The target is phasin from Pararhodospirillum.

Target sequence: MMKSYEDLVKFNKDNLEAATTFTETLSKGMEEVYREAFGYAGKSVDTAIEASKAIASCKTPVEVATVQSKIFKDSVEAFIAQSRKVTEMTNTTLKSAMEPVSARSRELMNSFSLKTA

Starting binder: DDDDEEDEKKITKLAKIAATTKDRLTKTISIILIIRVLLARSHRKMMKFFRGLRKFLRKNKKLLINQ

Structure prediction before any mutation:
Amino acid sequence: MMKSYEDLVKFNKDNLEAATTFTETLSKGMEEVYREAFGYAGKSVDTAIEASKAIASCKTPVEVATVQSKIFKDSVEAFIAQSRKVTEMTNTTLKSAMEPVSARSRELMNSFSLKTA
Amino acid sequence: DDDDEEDEKKITKLAKIAATTKDRLTKTISIILIIRVLLARSHRKMMKFFRGLRKFLRKNKKLLINQ
Repeated sequence: MMKSYEDLVKFNKDNLEAATTFTETLSKGMEEVYREAFGYAGKSVDTAIEASKAIASCKTPVEVATVQSKIFKDSVEAFIAQSRKVTEMTNTTLKSAMEPVSARSRELMNSFSLKTA
Repeated sequence: DDDDEEDEKKITKLAKIAATTKDRLTKTISIILIIRVLLARSHRKMMKFFRGLRKFLRKNKKLLINQ
């Protein structure tokens, strides 16, 4: 039954399927996180260009200080928002990737319990 | 590869502008544009890696889970 050649083949196939699904889900999620991070980095580059132009347009030290303060505040807020988004995307990916592993583990535990009962 | 060669040409041109210009704004923007080229290169390489990995995983999954 569970010890026949056919049972061993199915056991290995089911484990490979779970491992493949885990890796595929992780890969897809990692790609999404990198795409998000690149988008933020590109936006940050564009913001840096605009900040350079704004500072170059200042005529007084007070104007420079004001513009620099606003740029810094906006940058910190954007970084915090980006960090929260990436953390959430990473957590979602990990939960989704672990689901097939958890389901396979429950199947094995149920099979063992039935066998020992 | 050809995209990496084009990127190096852009970086060389921008670095020359940054080194020779006396305008501080132009120098700063040239340096930032070099960073943009490097970011685009990293993005392309990473996306190529992920596409290759997904293709590999789908091919092996199909072969292993009842043809």

All structures and binding outcomes described here come from computation, not from measurement.

What happens when the binder changes from I to L at position 32, in its second helix? The variant is a better predicted binder and becomes the incumbent. Both side chains pack against target A48 and I49, so leucine's shape may simply suit this hydrophobic patch better. Elsewhere, binder R36 now reaches target G42, and binder K61 forms a salt bridge with target E24.

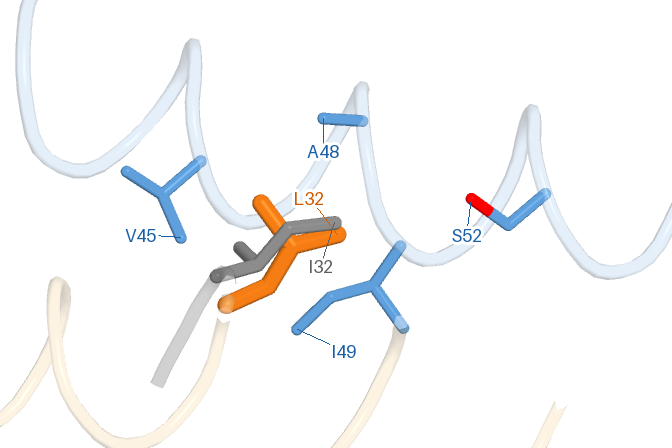
I to L at position 32 beside target A48 and I49, with the old side chain gray, the new one orange and target residues blue. These views use one predicted model apiece and draw its polar contacts as dashes; some don't hold up in repeat predictions, and the text doesn't count them.

How does F to R at binder position 50, further along that helix, fare? It is strongly disfavored by the calculation. The phenylalanine lies against target M30, E31 and Y34, whereas the arginine variant cannot be placed reliably on the target. A charged, flexible side chain is probably a poor substitute for a ring on this largely nonpolar surface.

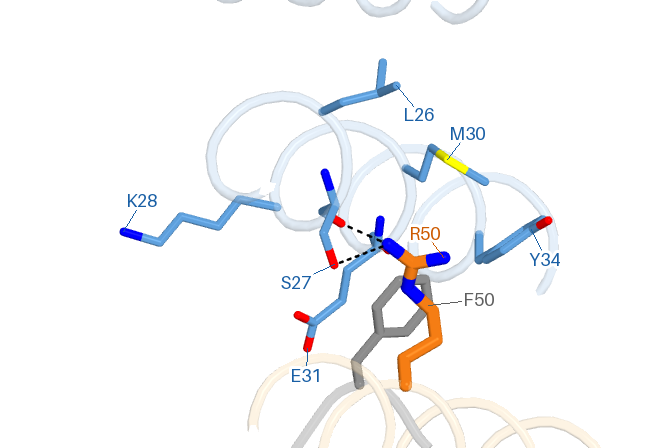
F to R at position 50, with target M30, E31 and Y34.

And I to T at position 65, near the binder's C-terminus? The ranking is about the same, so the incumbent stays. The isoleucine touches target E17 and makes a backbone hydrogen bond to target K13, while threonine keeps no lasting contact. These end-of-helix interactions appear to contribute little.

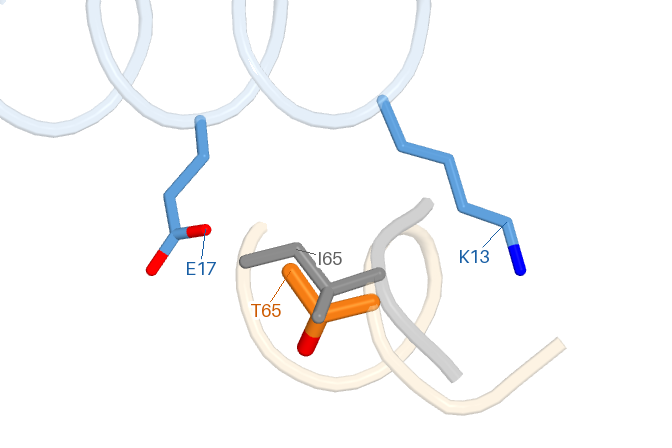
I to T at position 65, with target K13 and E17.

What comes of S to G at binder position 42? The calculation favors it, and it joins L32 in the incumbent. Serine rests on target F38, which glycine only grazes, and binder R36 gains packing against target D46. Removing the side chain might let the helices settle together, but the contacts do not establish why this helps.

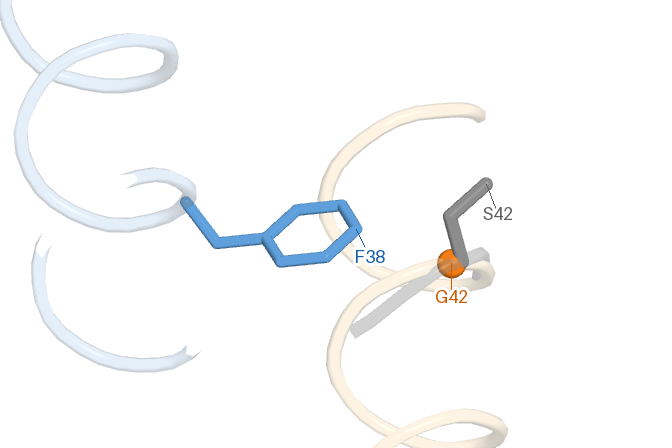
S to G at position 42, with target F38.

What does L to A at binder position 25 do? It is expected to reduce affinity. Leucine covers target S52 and A56, but alanine scarcely reaches A56. Binder L39 picks up target V45, and the backbone bond from binder I65 to target K13 disappears. The likeliest cost is the loss of nonpolar bulk over small target residues.

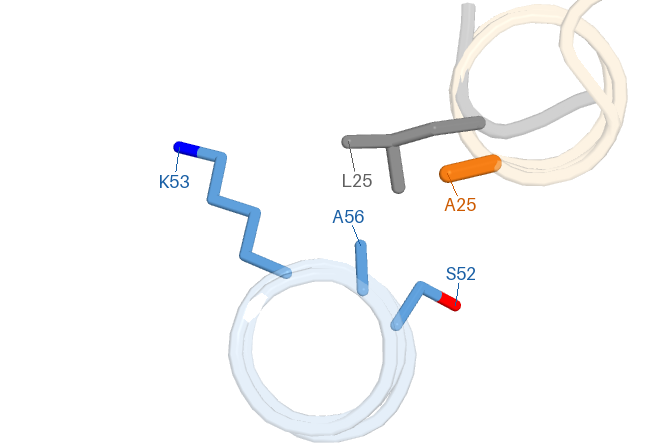
L to A at position 25, with target S52, K53 and A56.

Where does L to F at binder position 33 rank? It ranks worse than the incumbent. Either residue packs on target I49, so the contacts offer no clear explanation. The larger, rigid ring may fit less comfortably there.

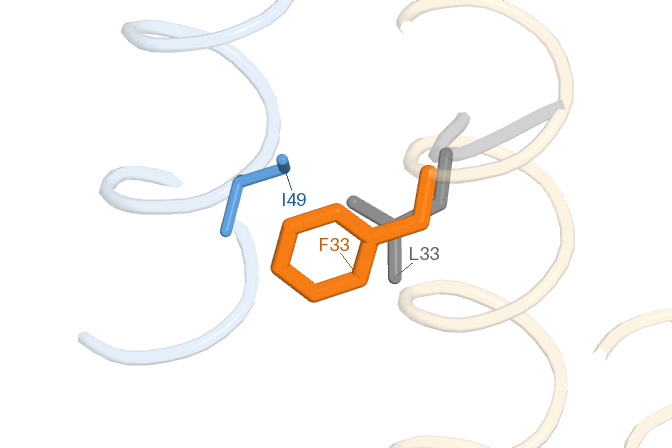
L to F at position 33, with target I49.

How about L to M at binder position 53? Predicted binding is essentially unchanged, and the mutation is not kept. Methionine packs on target S27, which leucine only brushes, while the backbone bond from binder I65 to target K13 is lost. An added contact need not bring a better ranking.

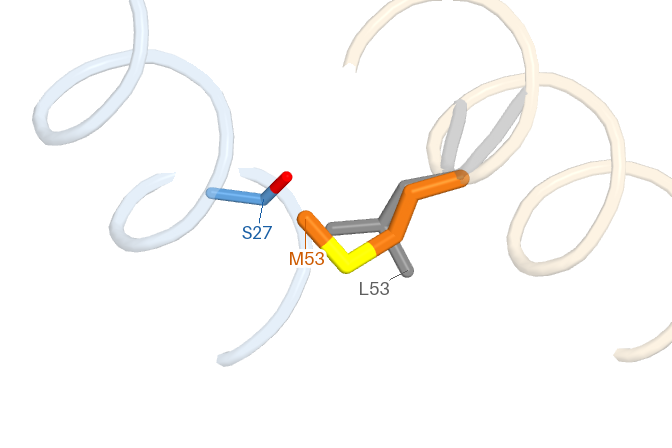
L to M at position 53, with target S27.

What is the effect of L to S at binder position 32? This variant is a much poorer predicted binder. Serine still touches target I49 but gives up target A48. Binder L33 also loses I49, although binder L25 gains target K53. Together with the earlier isoleucine comparison, this suggests that the patch needs a sizable hydrophobic side chain, with leucine the best of those tried.

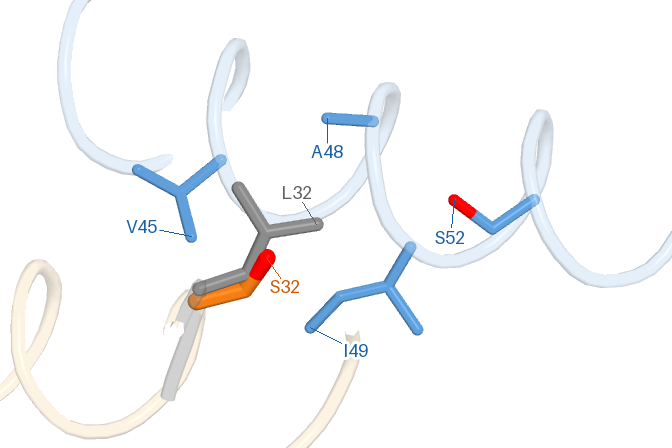
L to S at position 32, with target V45, A48, I49 and S52.

What follows from K to P at binder position 61? The calculation disfavors the change. Lysine lies along target T20 and pairs with the negative charge of target E24. Proline holds neither contact, and the backbone bond from binder I65 to target K13 goes too. Proline also disrupts helices, so lost charge and a disturbed backbone could both contribute.

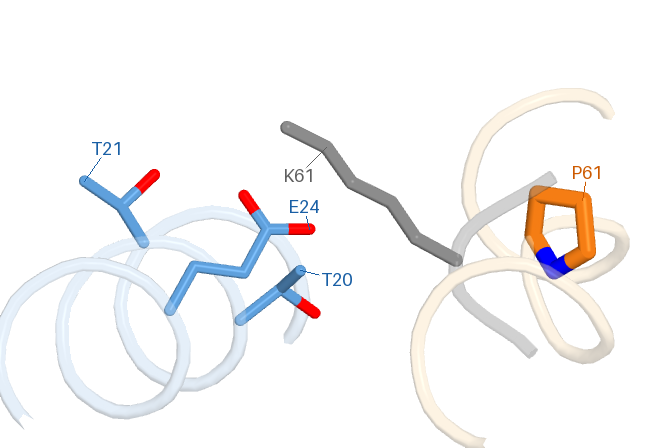
K to P at position 61, with target T20, T21 and E24.

How does the design respond to I to W at binder position 65? It ranks worse. In the incumbent, isoleucine packs on target K13 and bonds to it through the backbone. Tryptophan keeps both interactions and adds target E17, so the contacts do not account for the decline. Since threonine made little difference, a bulky ring may just be awkward at this polar edge.

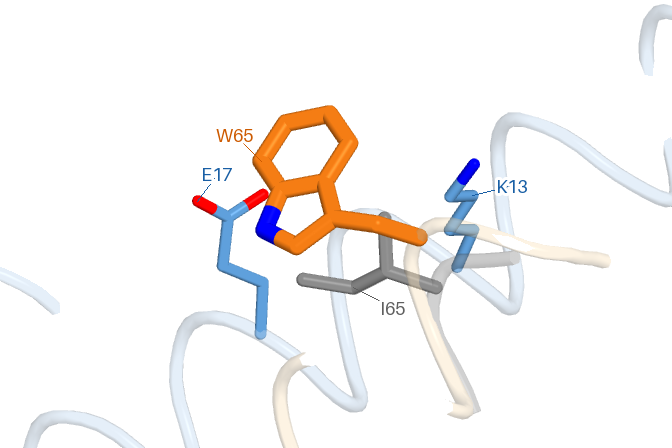
I to W at position 65, with target K13 and E17.

What does the calculation make of R to I at binder position 36? Affinity is expected to fall sharply. Arginine stretches across target G42, V45 and D46 and forms a salt bridge with D46. With isoleucine, no trustworthy bound arrangement emerges. The short, branched side chain supplies neither arginine's reach nor its charge, and both may help to position the helix.

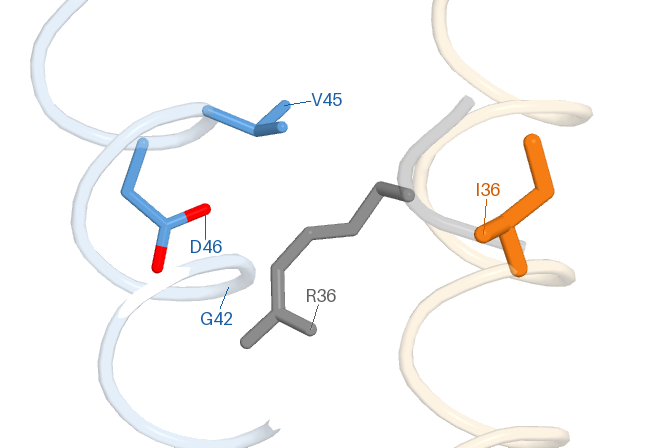
R to I at position 36, with the variant laid onto the earlier design's pose beside target G42, V45 and D46.

How does L to E at binder position 39 compare with the incumbent? It ranks far worse. Glutamate retains leucine's contacts with target F38 and A41 and adds target G42, while the backbone bond from binder I65 to target K13 is lost. The probable problem is a charge pressed against a nonpolar patch, where it gives up water without finding a partner.

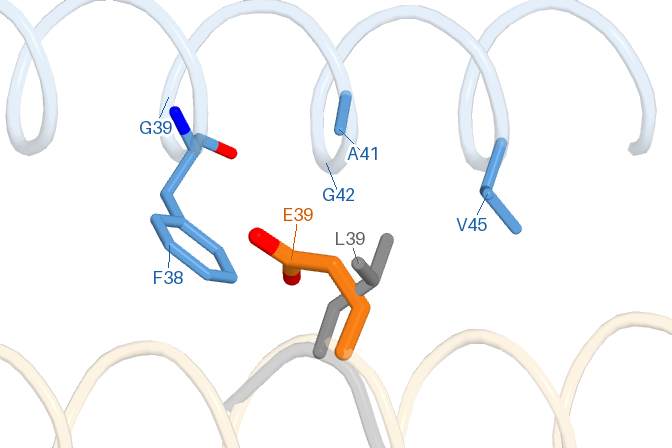
L to E at position 39, with target F38, A41 and G42.

What about L to K at binder position 25? The result is a far poorer predicted binder. Lysine keeps target A56 but loses target S52. Binder R54 gains target K28, and binder R36 stops packing on target D46. As with alanine, leucine's hydrophobic cover seems to be missed, and a positive charge near target K53 may add a further penalty.

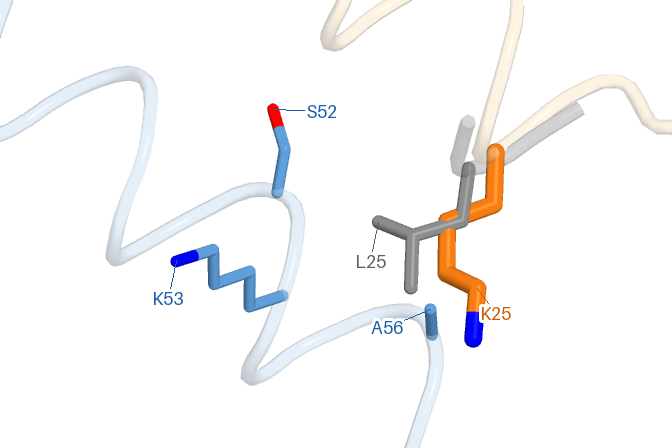
L to K at position 25, with target S52, K53 and A56.

Does I to H at binder position 29 make a difference? The calculation disfavors it heavily. Isoleucine nestles against target I49 and K53, but the histidine variant has no dependable placement on the target. A polar ring is presumably ill suited to I49 and the hydrocarbon stem of K53.

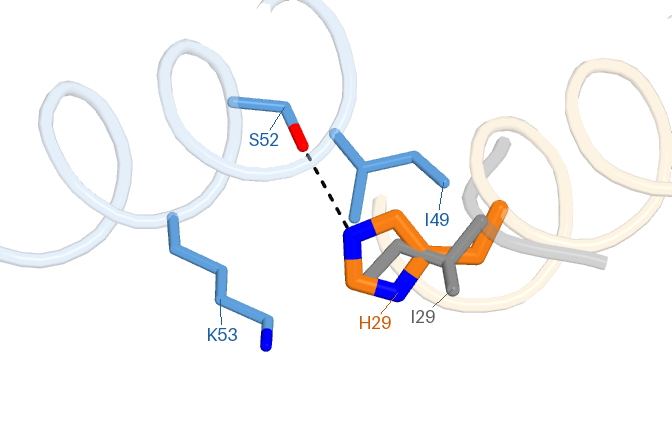
I to H at position 29, with target I49, S52 and K53.

What results from F to L at binder position 50? A large reduction in affinity is predicted. Leucine still meets target E31 and Y34 but no longer reaches target M30. The surroundings shift as well: binder M47 gains target Y34, binder R54 gains target S27 and K28, binder L57 loses target E24, and binder I65 loses its backbone bond to target K13. With arginine also ranking far worse, the site seems to need phenylalanine's broad ring, beyond hydrophobicity alone.

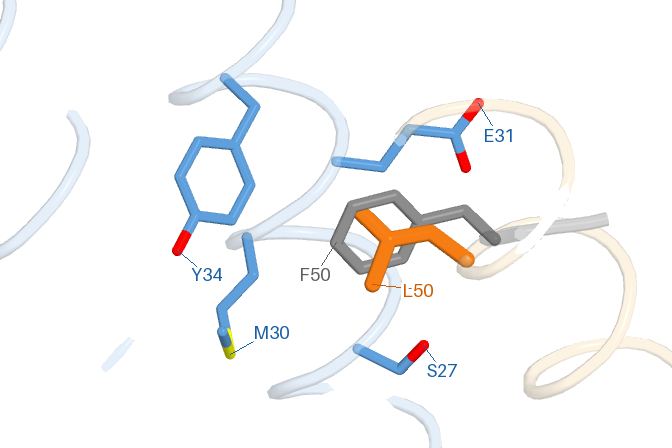
F to L at position 50, with target S27, M30, E31 and Y34.

How is K to R at binder position 55 judged? The calculation is indifferent, and lysine stays. Neither side chain makes sustained contact with the target, so exchanging one positive residue for another plausibly leaves the interface as it was.

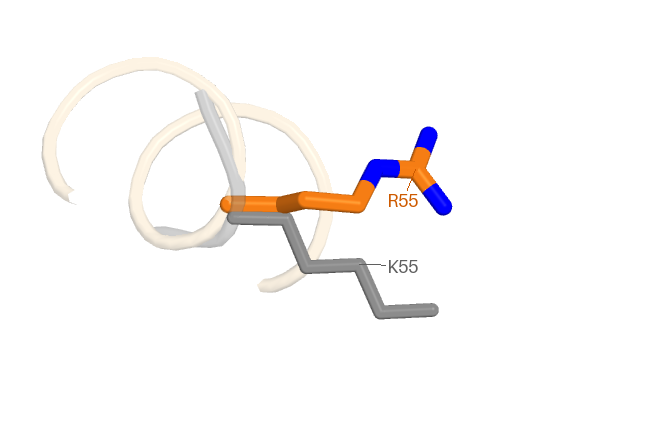
K to R at position 55, with no target residue close enough to be drawn.

What happens with H to E at binder position 43? The mutation is expected to enhance affinity, and it is carried forward alongside L32 and G42. Histidine and glutamate both pack on target F38, so the contacts leave the gain unexplained. The negative charge might complement nearby target R35 or the binder's own positive residues, though no salt bridge to the target appears.

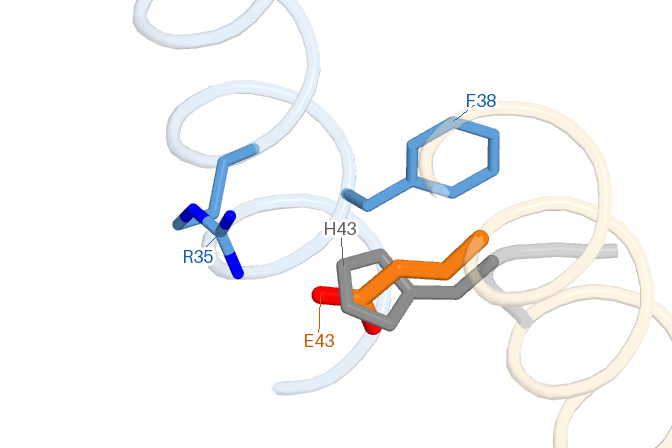
H to E at position 43, with target R35 and F38.

How does L to E at binder position 39 fare now that E43 is present? Once again it ranks far worse. Glutamate touches target F38 and A41 just as leucine does, and binder R36 loses its packing on target D46. The same result in both backgrounds supports the inference that this patch tolerates a negative charge poorly.

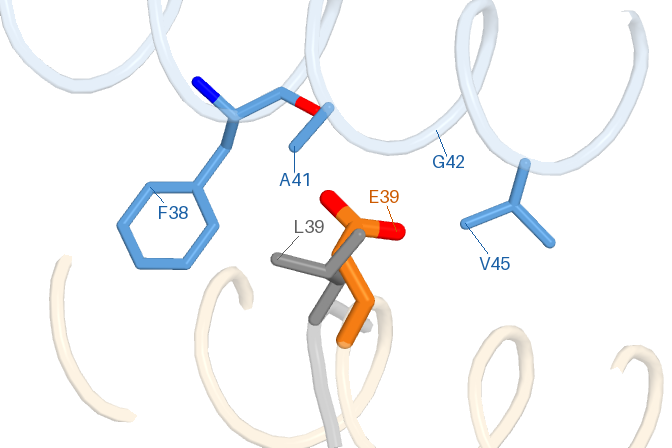
L to E at position 39, with target F38, A41, G42 and V45.

The best design overall combines I to L at position 32, S to G at position 42 and H to E at position 43. It ranks far better than the starting binder, and its interface is predicted with confidence.

Final binder: DDDDEEDEKKITKLAKIAATTKDRLTKTISILLIIRVLLARGERKMMKFFRGLRKFLRKNKKLLINQ

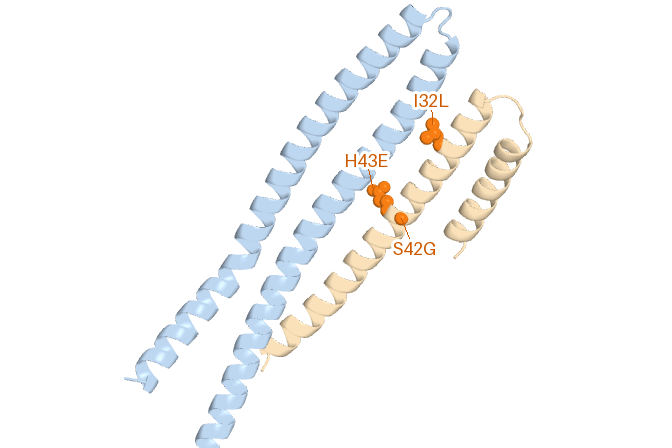
The whole final complex, with the target pale blue, the binder pale orange and the side chains that differ from the start as orange spheres.

For this target, the predictions favor a long binder helix with well-fitted hydrophobic side chains. Binder L25 covers target S52 and A56, binder I29, L32 and L33 gather around target I49, and binder L39 meets target F38 and A41. Binder position 50 favors a broad aromatic ring against target M30, E31 and Y34. Binder M46, M47 and L57 extend the packing, though they were not varied.

Long, positive side chains are favored opposite the target's acidic residues, with binder R36 facing D46 and binder K61 facing E24. Binder R54 pairs similarly with target E31 but is untested. Near target F38, the calculation prefers glycine at binder position 42 and glutamate at 43. Methionine at 53, arginine at 55 and threonine at 65 make little difference.

The predictions argue against polar or charged replacements at binder positions 25, 29, 32, 39 and 50, and against smaller side chains at 25 and 50. They also disfavor large rings at 33 and 65, isoleucine in place of R36, and proline at 61. Throughout, suitable shape and chemistry appear to matter more than extra contact with the target.